# Mutations of a minibinder against a four-helix bundle protein

The starting design was a 92-residue minibinder set with its first and fourth helices against the target, a four-helix bundle protein from unclassified Elusimicrobiota. All structures described here were modeled, and every effect on binding is a prediction rather than a measurement.

Target sequence: MSNDLDVITKTYDLILWCLPQIIKFPKTHRFTIGEKLENLLFDILGNLIEAKYTKNKMEILARTNIQLEKFRYFVRICKDMKFINIDRYEYLSRQINDIGNLIGGWLRQQHHQKGIG

Starting design: MSEESREEMRALYRELLEAAERLVEREDVEDMSDEEIVERMAELMGDEDSKREFLKRFRSPDPQTRRVIAKLVRTIINAALSAARSEEEEEQ

In silico complex, binder last:
């Protein structure tokens, strides 16, 4: 079982979970913060898919880590503004951590295969 | 999320990735509409349950469901195109 398929699947599952939550945001924030969250998730997914098909994955995976940290920050803002409750925030935090760990594992695998590190 | 639901999502996603890869190899997808891409991807899917679920979501009466699957398709296609372009630039 490869880390690339696991992380792509987990990101897709997170997208399907998040989008109904975002549509429940107050209208004044749905098309700002809500849209940013959605775009980050789809960008992360696209980068992970691209990494699957690209020989040199390290730049793409590093860029994806940055996007994941941006997503974590915006999720915290959503909790602080009460767009999501503490239970949903904790669930999101766990998913972000799991995805980050899978990306990290994939990066370590790439370093080993290339003899870097 | 249950293990069965997770496995179903993995199966659908794997089929979409494989179909998108075949489509990008065969067609100039940049000129195709989202509807054309979906129809061609469905034709390339080997798993009938995944194909049926894919088309059901794309044609769902719920506009949010339609938007999500359309965005997913475009995301997958763009990633496949980007990967193919990166390989060609190495030759040049």
């Amino acid at each position: 079982m490869s880390n690339d398929l696991d992380v792509i699947t987990k990101t897709y599952d997170l997208i399907l979970w998040c989008l109904p939550q975002i549509i429940k945001f107050p209208k004044t924030h749905r098309f700002t913060i809500g849209e940013k969250l959605e775009n980050l998730l789809f960008d992360i997914l696209g980068n992970l898919i691209e990494a699957k098909y690209t020989k040199n994955k390290m730049e793409i995976l590093a860029r994806t880590n940055i996007q994941l940290e941006k997503f974590r920050y915006f999720v915290r803002i959503c909790k602080d503004m009460k767009f999501i409750n503490i239970d949903r925030y904790e669930y999101l935090s766990r998913q972000i951590n799991d995805i980050g760990n899978l990306i990290g594992g994939w990066l370590r695998q790439q370093h080993h295969q290339k003899g870097i590190g | 999320m249950s293990e069965e639901s997770r496995e179903e999502m993995r199966a659908l996603y794997r089929e979409l990735l494989e179909a998108a890869e075949r489509l990008v190899e065969r067609e100039d997808v940049e000129d195709m509409s989202d509807e054309e891409i979906v129809e061609r991807m469905a034709e390339l899917m080997g798993d009938e349950d995944s194909k049926r679920e894919f088309l059901k979501r794309f044609r769902s009466p719920d506009p949010q469901t339609r938007r999500v699957i359309a965005k997913l398709v475009r995301t997958i296609i763009n990633a496949a195109l980007s990967a193919a372009r990166s390989e060609e630039e190495e030759e040049q």

On binder helix 1, Met9, Tyr13 and Leu17 covered a largely hydrophobic surface including target Ile8, Tyr12, Leu16 and Ile49, while Glu21 lay against target Tyr53. Helix 4 ran from binder Arg67 and Lys71, both salt-bridged to target Glu38, past target Phe42, Leu45 and Gly46, to binder Ala83 on target Tyr53. Each design was compared with the parent sequence, the best one up to that point.

## 1. Ile76Val

Ile76Val sent computed binding sharply down and was discarded. On helix 4, the isoleucine had only grazed target Ile49, and with valine no reliable pose emerged. Shortening a side chain that scarcely reached the target may have left a hydrophobic gap.

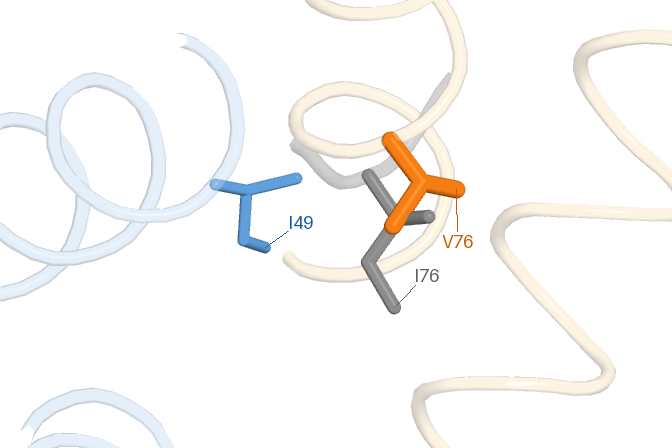
Ile76Val beside target Ile49, with the old side chain gray, the new one orange and target residues blue. Only one of the repeated predictions is pictured each time, with dashes for its possible hydrogen bonds; the description keeps to bonds found in a majority of the models.

## 2. Arg10Leu and Glu87Pro

The design combining Arg10Leu and Glu87Pro underperformed in silico and was dropped. Arg10, on helix 1, had rested on target Thr9, and Glu87, on helix 4, had brushed target Tyr53. The mutant's placement was uncertain. Leucine removes a charge and proline disrupts helices, so either could have been responsible.

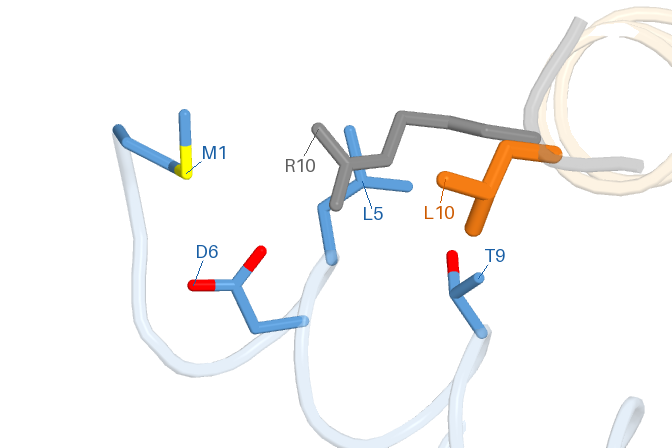
Arg10Leu, overlaid on the parent's pose, with target Met1, Leu5, Asp6 and Thr9.

## 3. Tyr13Lys

With Tyr13Lys, the binder was predicted to bind worse, and the parent stood. The helix 1 tyrosine had lain against target Ile8, Tyr12 and Ile49, whereas the lysine design could not be placed reliably. A charged group was probably unwelcome on this nonpolar patch.

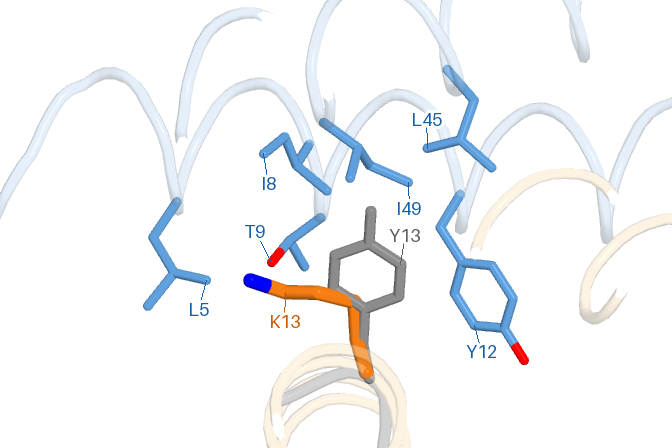
Tyr13Lys, overlaid on the parent's pose, with target residues including Ile8, Tyr12 and Ile49.

## 4. Ala80Ile

Ala80Ile raised computed binding greatly and entered the parent sequence. Alanine at this helix 4 position had made no consistent contact, but isoleucine reached target Tyr53, plausibly burying nonpolar surface against the ring. Binder Glu87 also gained a hydrogen bond to the backbone of target Lys55, in a loop.

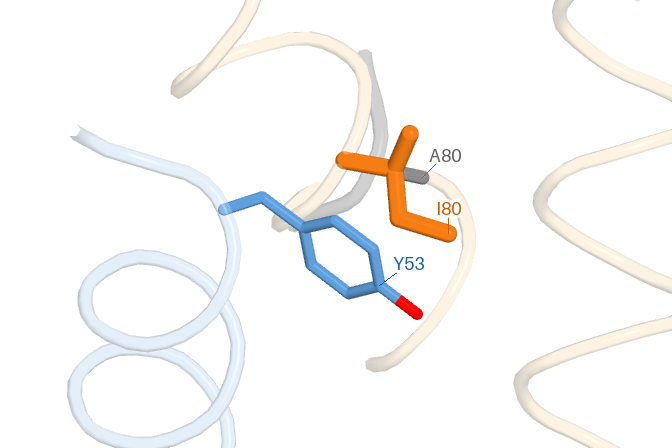
Ala80Ile with target Tyr53.

## 5. Glu21Asp

Glu21Asp left computed binding essentially unchanged and was not retained. The shorter acid on helix 1 still leaned on target Tyr53, suggesting that exact length mattered little. Elsewhere, binder Gln64 lost contact with target Ile23, at no evident cost.

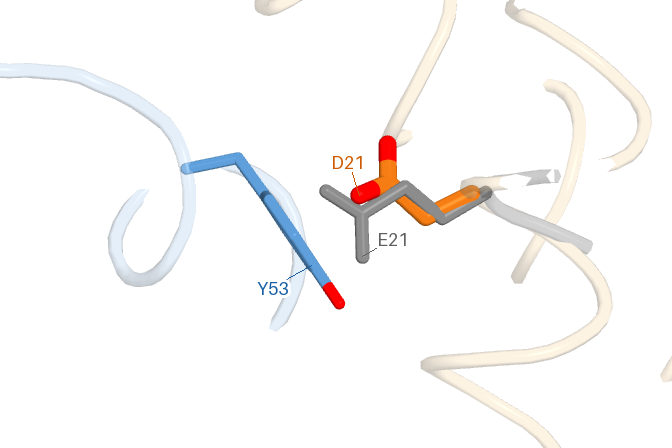
Glu21Asp with target Tyr53.

## 6. Ala83Tyr

The Ala83Tyr design was predicted to bind much worse and was set aside. The small helix 4 alanine had sat against target Tyr53, and the mutant had no dependable pose. There was probably too little room for an aromatic ring.

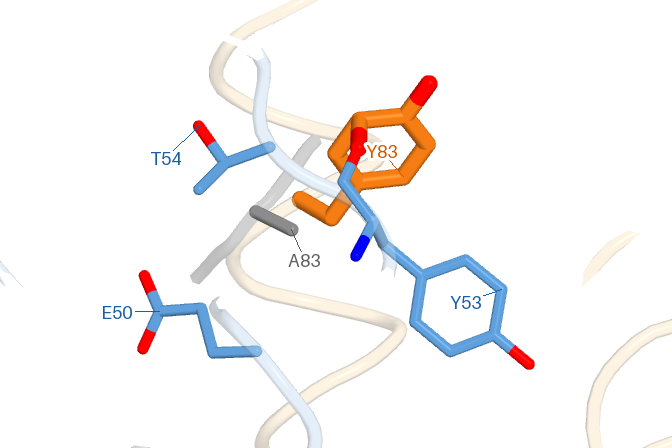
Ala83Tyr with target Glu50, Tyr53 and Thr54.

## 7. Thr75Ser

Computed binding fell steeply with Thr75Ser, which was rejected. In the middle of helix 4, threonine had fitted against target Phe42 and Leu45; serine only skimmed Phe42 and Gly46. Binder Leu17 also lost target Ile49, although binder Glu21 gained a hydrogen bond to target Tyr53. The threonine methyl group apparently supplied important hydrophobic packing.

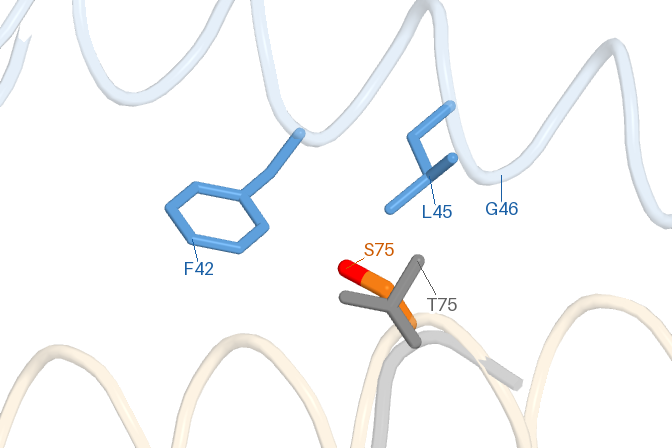
Thr75Ser with target Phe42, Leu45 and Gly46.

## 8. Val38Ile and Ala79Gly

Together, Val38Ile and Ala79Gly performed about like the parent in silico, and neither was kept. Binder position 38, on helix 2, made no persistent target contact in either form. On helix 4, glycine only lightly touched target Gly46, Ile49 and Glu50, where alanine had packed. A new contact between binder Ala83 and target Glu50 may have compensated.

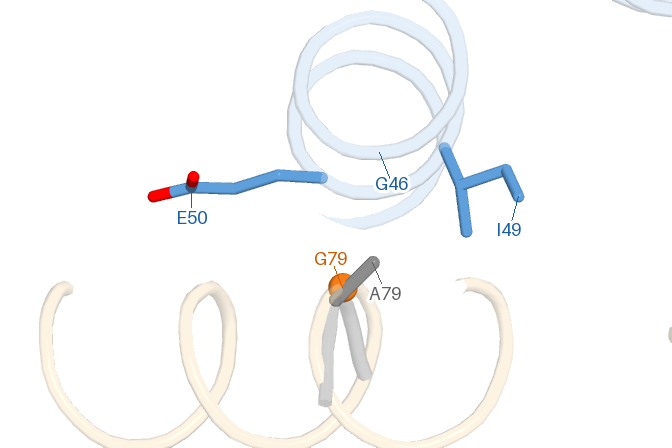
Ala79Gly with target Gly46, Ile49 and Glu50.

## 9. Ile80Tyr

Ile80Tyr underperformed badly in silico, so isoleucine stayed. The tyrosine still packed on target Tyr53 and added a hydrogen bond to it, but binder Glu21 lost its contact with that residue. The larger ring may have crowded the site, which seemed to suit a medium-sized aliphatic group.

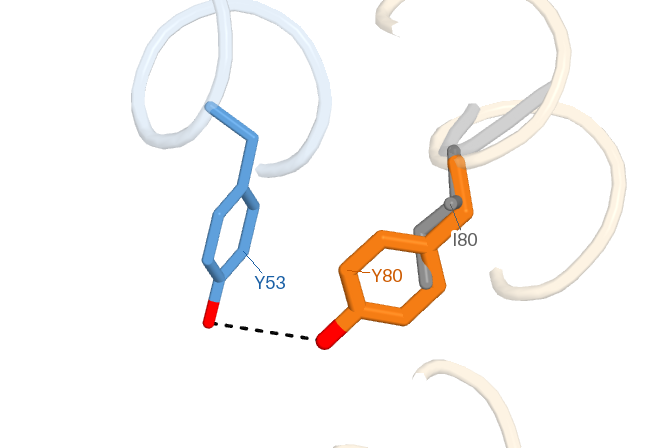
Ile80Tyr with target Tyr53.

## 10. Leu17Val

Leu17Val lowered computed binding and was not adopted. From helix 1, leucine had reached target Ile49 and Lys52, whereas valine met Tyr53 instead. Binder Met1 gained contact with target Leu16, and binder Glu21 a hydrogen bond to target Tyr53, but these apparently did not replace the longer side chain's packing.

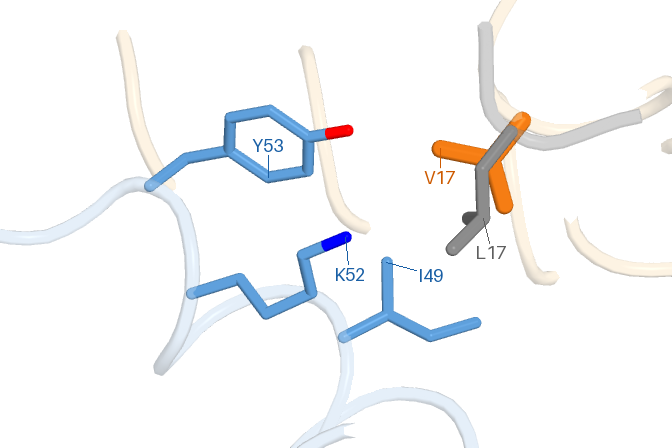
Leu17Val with target Ile49, Lys52 and Tyr53.

## 11. Met9Val and Val68Glu

Pairing Met9Val with Val68Glu gave a design predicted to bind far worse, and both were discarded. Position 9, on helix 1, still touched target Tyr12 and Leu16, and position 68, on helix 4, still touched target Leu19. The contacts therefore did not explain the loss. A smaller hydrophobic group, a carboxylate against leucine, or both may have contributed.

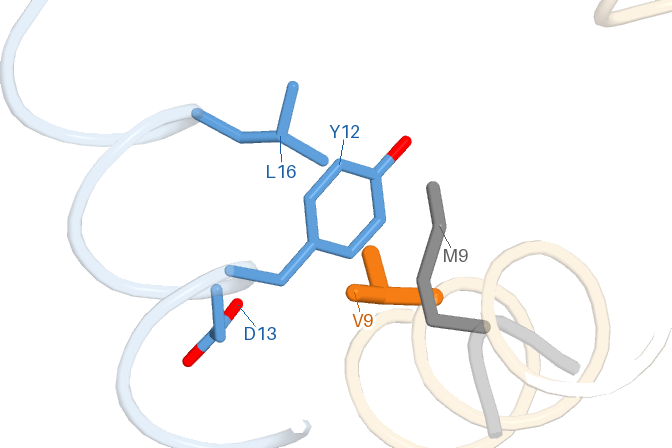
Met9Val with target Tyr12, Asp13 and Leu16.

## 12. Tyr13Arg and Ala83Glu

Under Tyr13Arg and Ala83Glu, computed binding dropped heavily, leaving the parent in place. Binder Tyr13 had contacted target Ile8 and Ile49, and binder Ala83 target Tyr53; the mutant found no convincing pose. Both mutations brought charge to packing sites, echoing the lysine at 13 and the added bulk at 83, but their effects could not be separated.

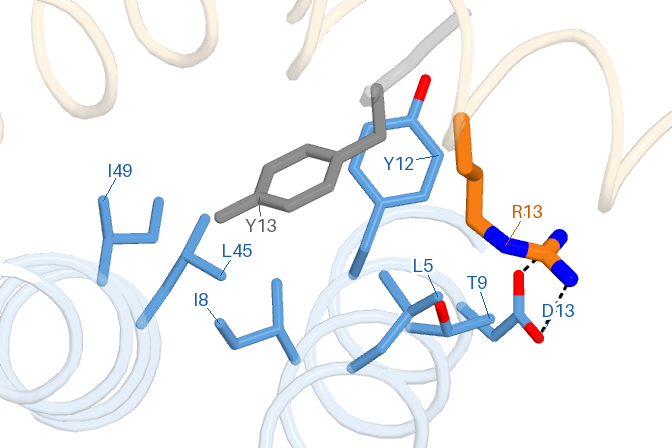
Tyr13Arg with target residues including Ile8, Tyr12 and Ile49.

## 13. Ser86Ala

Ser86Ala made no appreciable difference to computed binding and was not carried forward. Late in helix 4, serine had grazed target Glu50, and alanine grazed target Thr54. The hydroxyl seemed dispensable at this peripheral position.

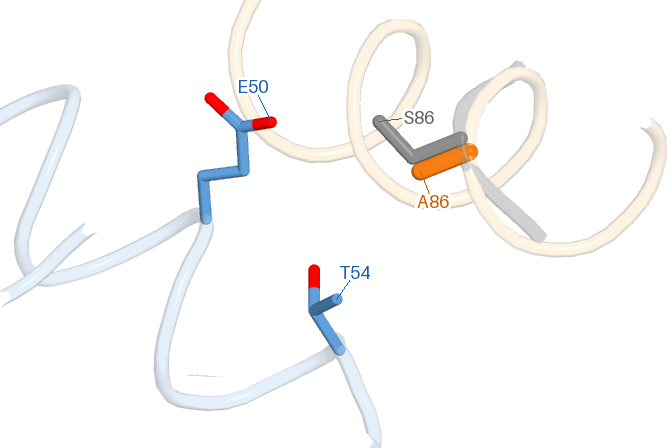
Ser86Ala with target Glu50 and Thr54.

## 14. Gln64Glu and Ile76Phe

The design carrying Gln64Glu and Ile76Phe outperformed the parent in silico and replaced it. On helix 4, Glu64 gave up the glutamine's contact with target Ile23, while Phe76 packed against target Ile49, which isoleucine had scarcely reached. Binder Glu21 gained a hydrogen bond to target Tyr53, and binder Ala83 met target Glu50. Better filling at 76 would agree with the valine result, although neither mutation was tested alone.

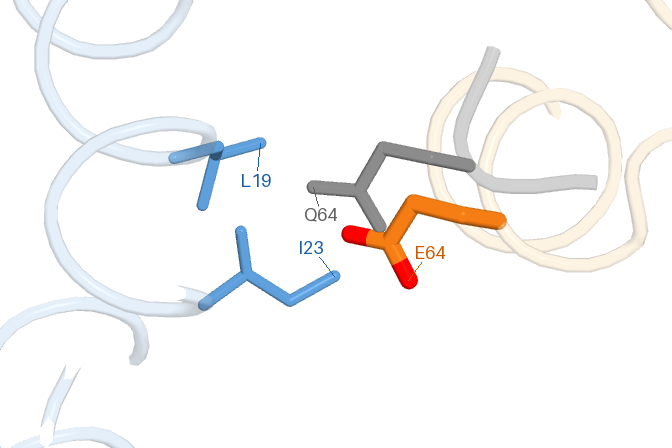
Gln64Glu with target Leu19 and Ile23.

## 15. Glu87Asp

After Glu87Asp, computed binding held roughly level, and glutamate was retained. Near the end of helix 4, aspartate preserved the hydrogen bond to the target Lys55 backbone and also packed against that residue. New contacts from binder Ala83 to target Thr54 and binder Glu90 to target Asn56 brought no clear benefit. Either acid appeared adequate.

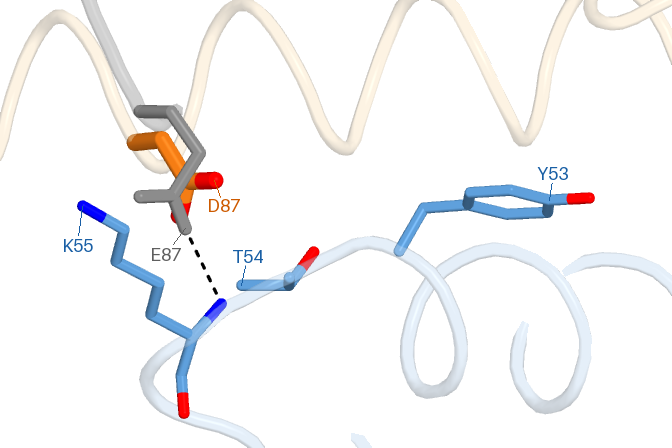
Glu87Asp with target Tyr53, Thr54 and Lys55.

## 16. Leu72Arg

Leu72Arg was predicted to bind much more weakly and was rejected. The helix 4 leucine had nestled against target Tyr12 and Phe42, and with arginine no trustworthy pose remained. Burying a long, charged side chain in this aromatic site was probably costly.

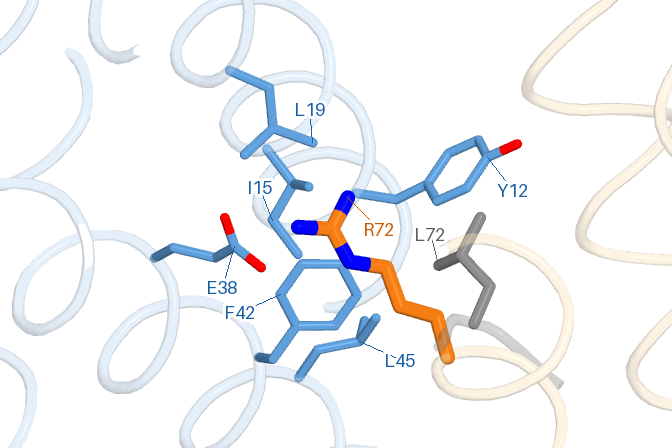
Leu72Arg, overlaid on the parent's pose, with target residues including Tyr12, Ile15 and Phe42.

## 17. Tyr13Gly

With Tyr13Gly, computed binding went up, and the mutation was kept. Tyrosine had packed on target Ile8 and Tyr12, whereas glycine merely brushed Thr9 and Tyr12. Binder Arg6 now reached target Asp13, and binder Arg14 target Leu5, although binder Arg10 approached the like-charged target Lys10 and binder Lys71 lost its hydrogen bond to target Asn39. Removing the ring may have let helix 1 settle closer, which long, charged lysine or arginine would not have allowed.

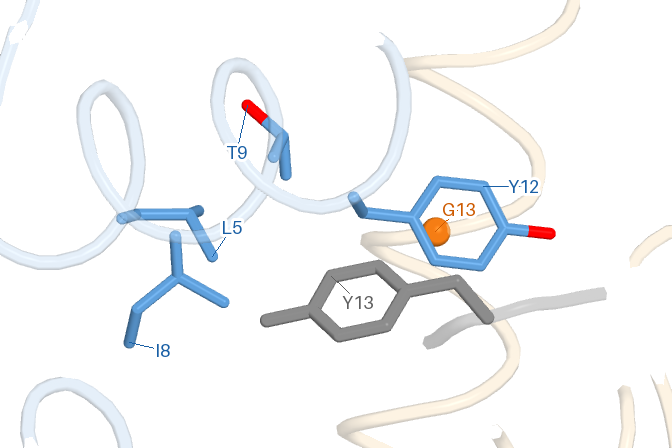
Tyr13Gly with target Leu5, Ile8, Thr9 and Tyr12.

## The final design and what the target favors

The best design carried Tyr13Gly, Gln64Glu, Ile76Phe and Ala80Ile. Its interface was modeled with confidence, and it was predicted to bind far better than the starting design.

Final design: MSEESREEMRALGRELLEAAERLVEREDVEDMSDEEIVERMAELMGDEDSKREFLKRFRSPDPETRRVIAKLVRTFINAILSAARSEEEEEQ

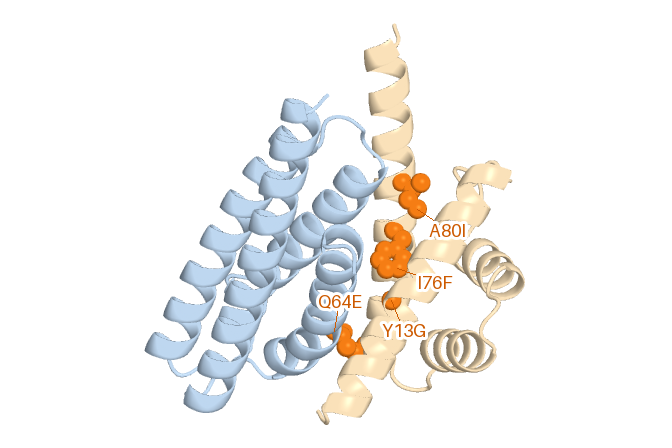
The final complex, with the target pale blue, the binder pale orange and the mutated side chains as orange spheres.

The predictions favored a closely fitted, nonpolar center on binder helix 4: Leu72 against target Tyr12, Ile15 and Phe42; Thr75 against Phe42 and Leu45; Phe76 against Tyr12, Leu45 and Ile49; and Ile80 against Tyr53. On helix 1, they favored leucine at 17, reaching target Ile8, Ile49 and Lys52, and glycine at 13 in the presence of Phe76. Small residues suited binder positions 79 and 83.

Polar contacts framed this center. Binder Arg6 and Arg10 formed salt bridges with target Asp13, and binder Arg67 and Lys71 with target Glu38, though none was tested alone. Either acid served at binder positions 21 and 87, beside target Tyr53 and Lys55 respectively.

The modeling argued against positive charge at binder positions 13 and 72, tyrosine at 80 or 83, and shorter side chains at 17, 75 or 76. Proline at 87, leucine at 10, valine at 9 and glutamate at 68 or 83 also warranted caution, although each appeared only within a pair of mutations.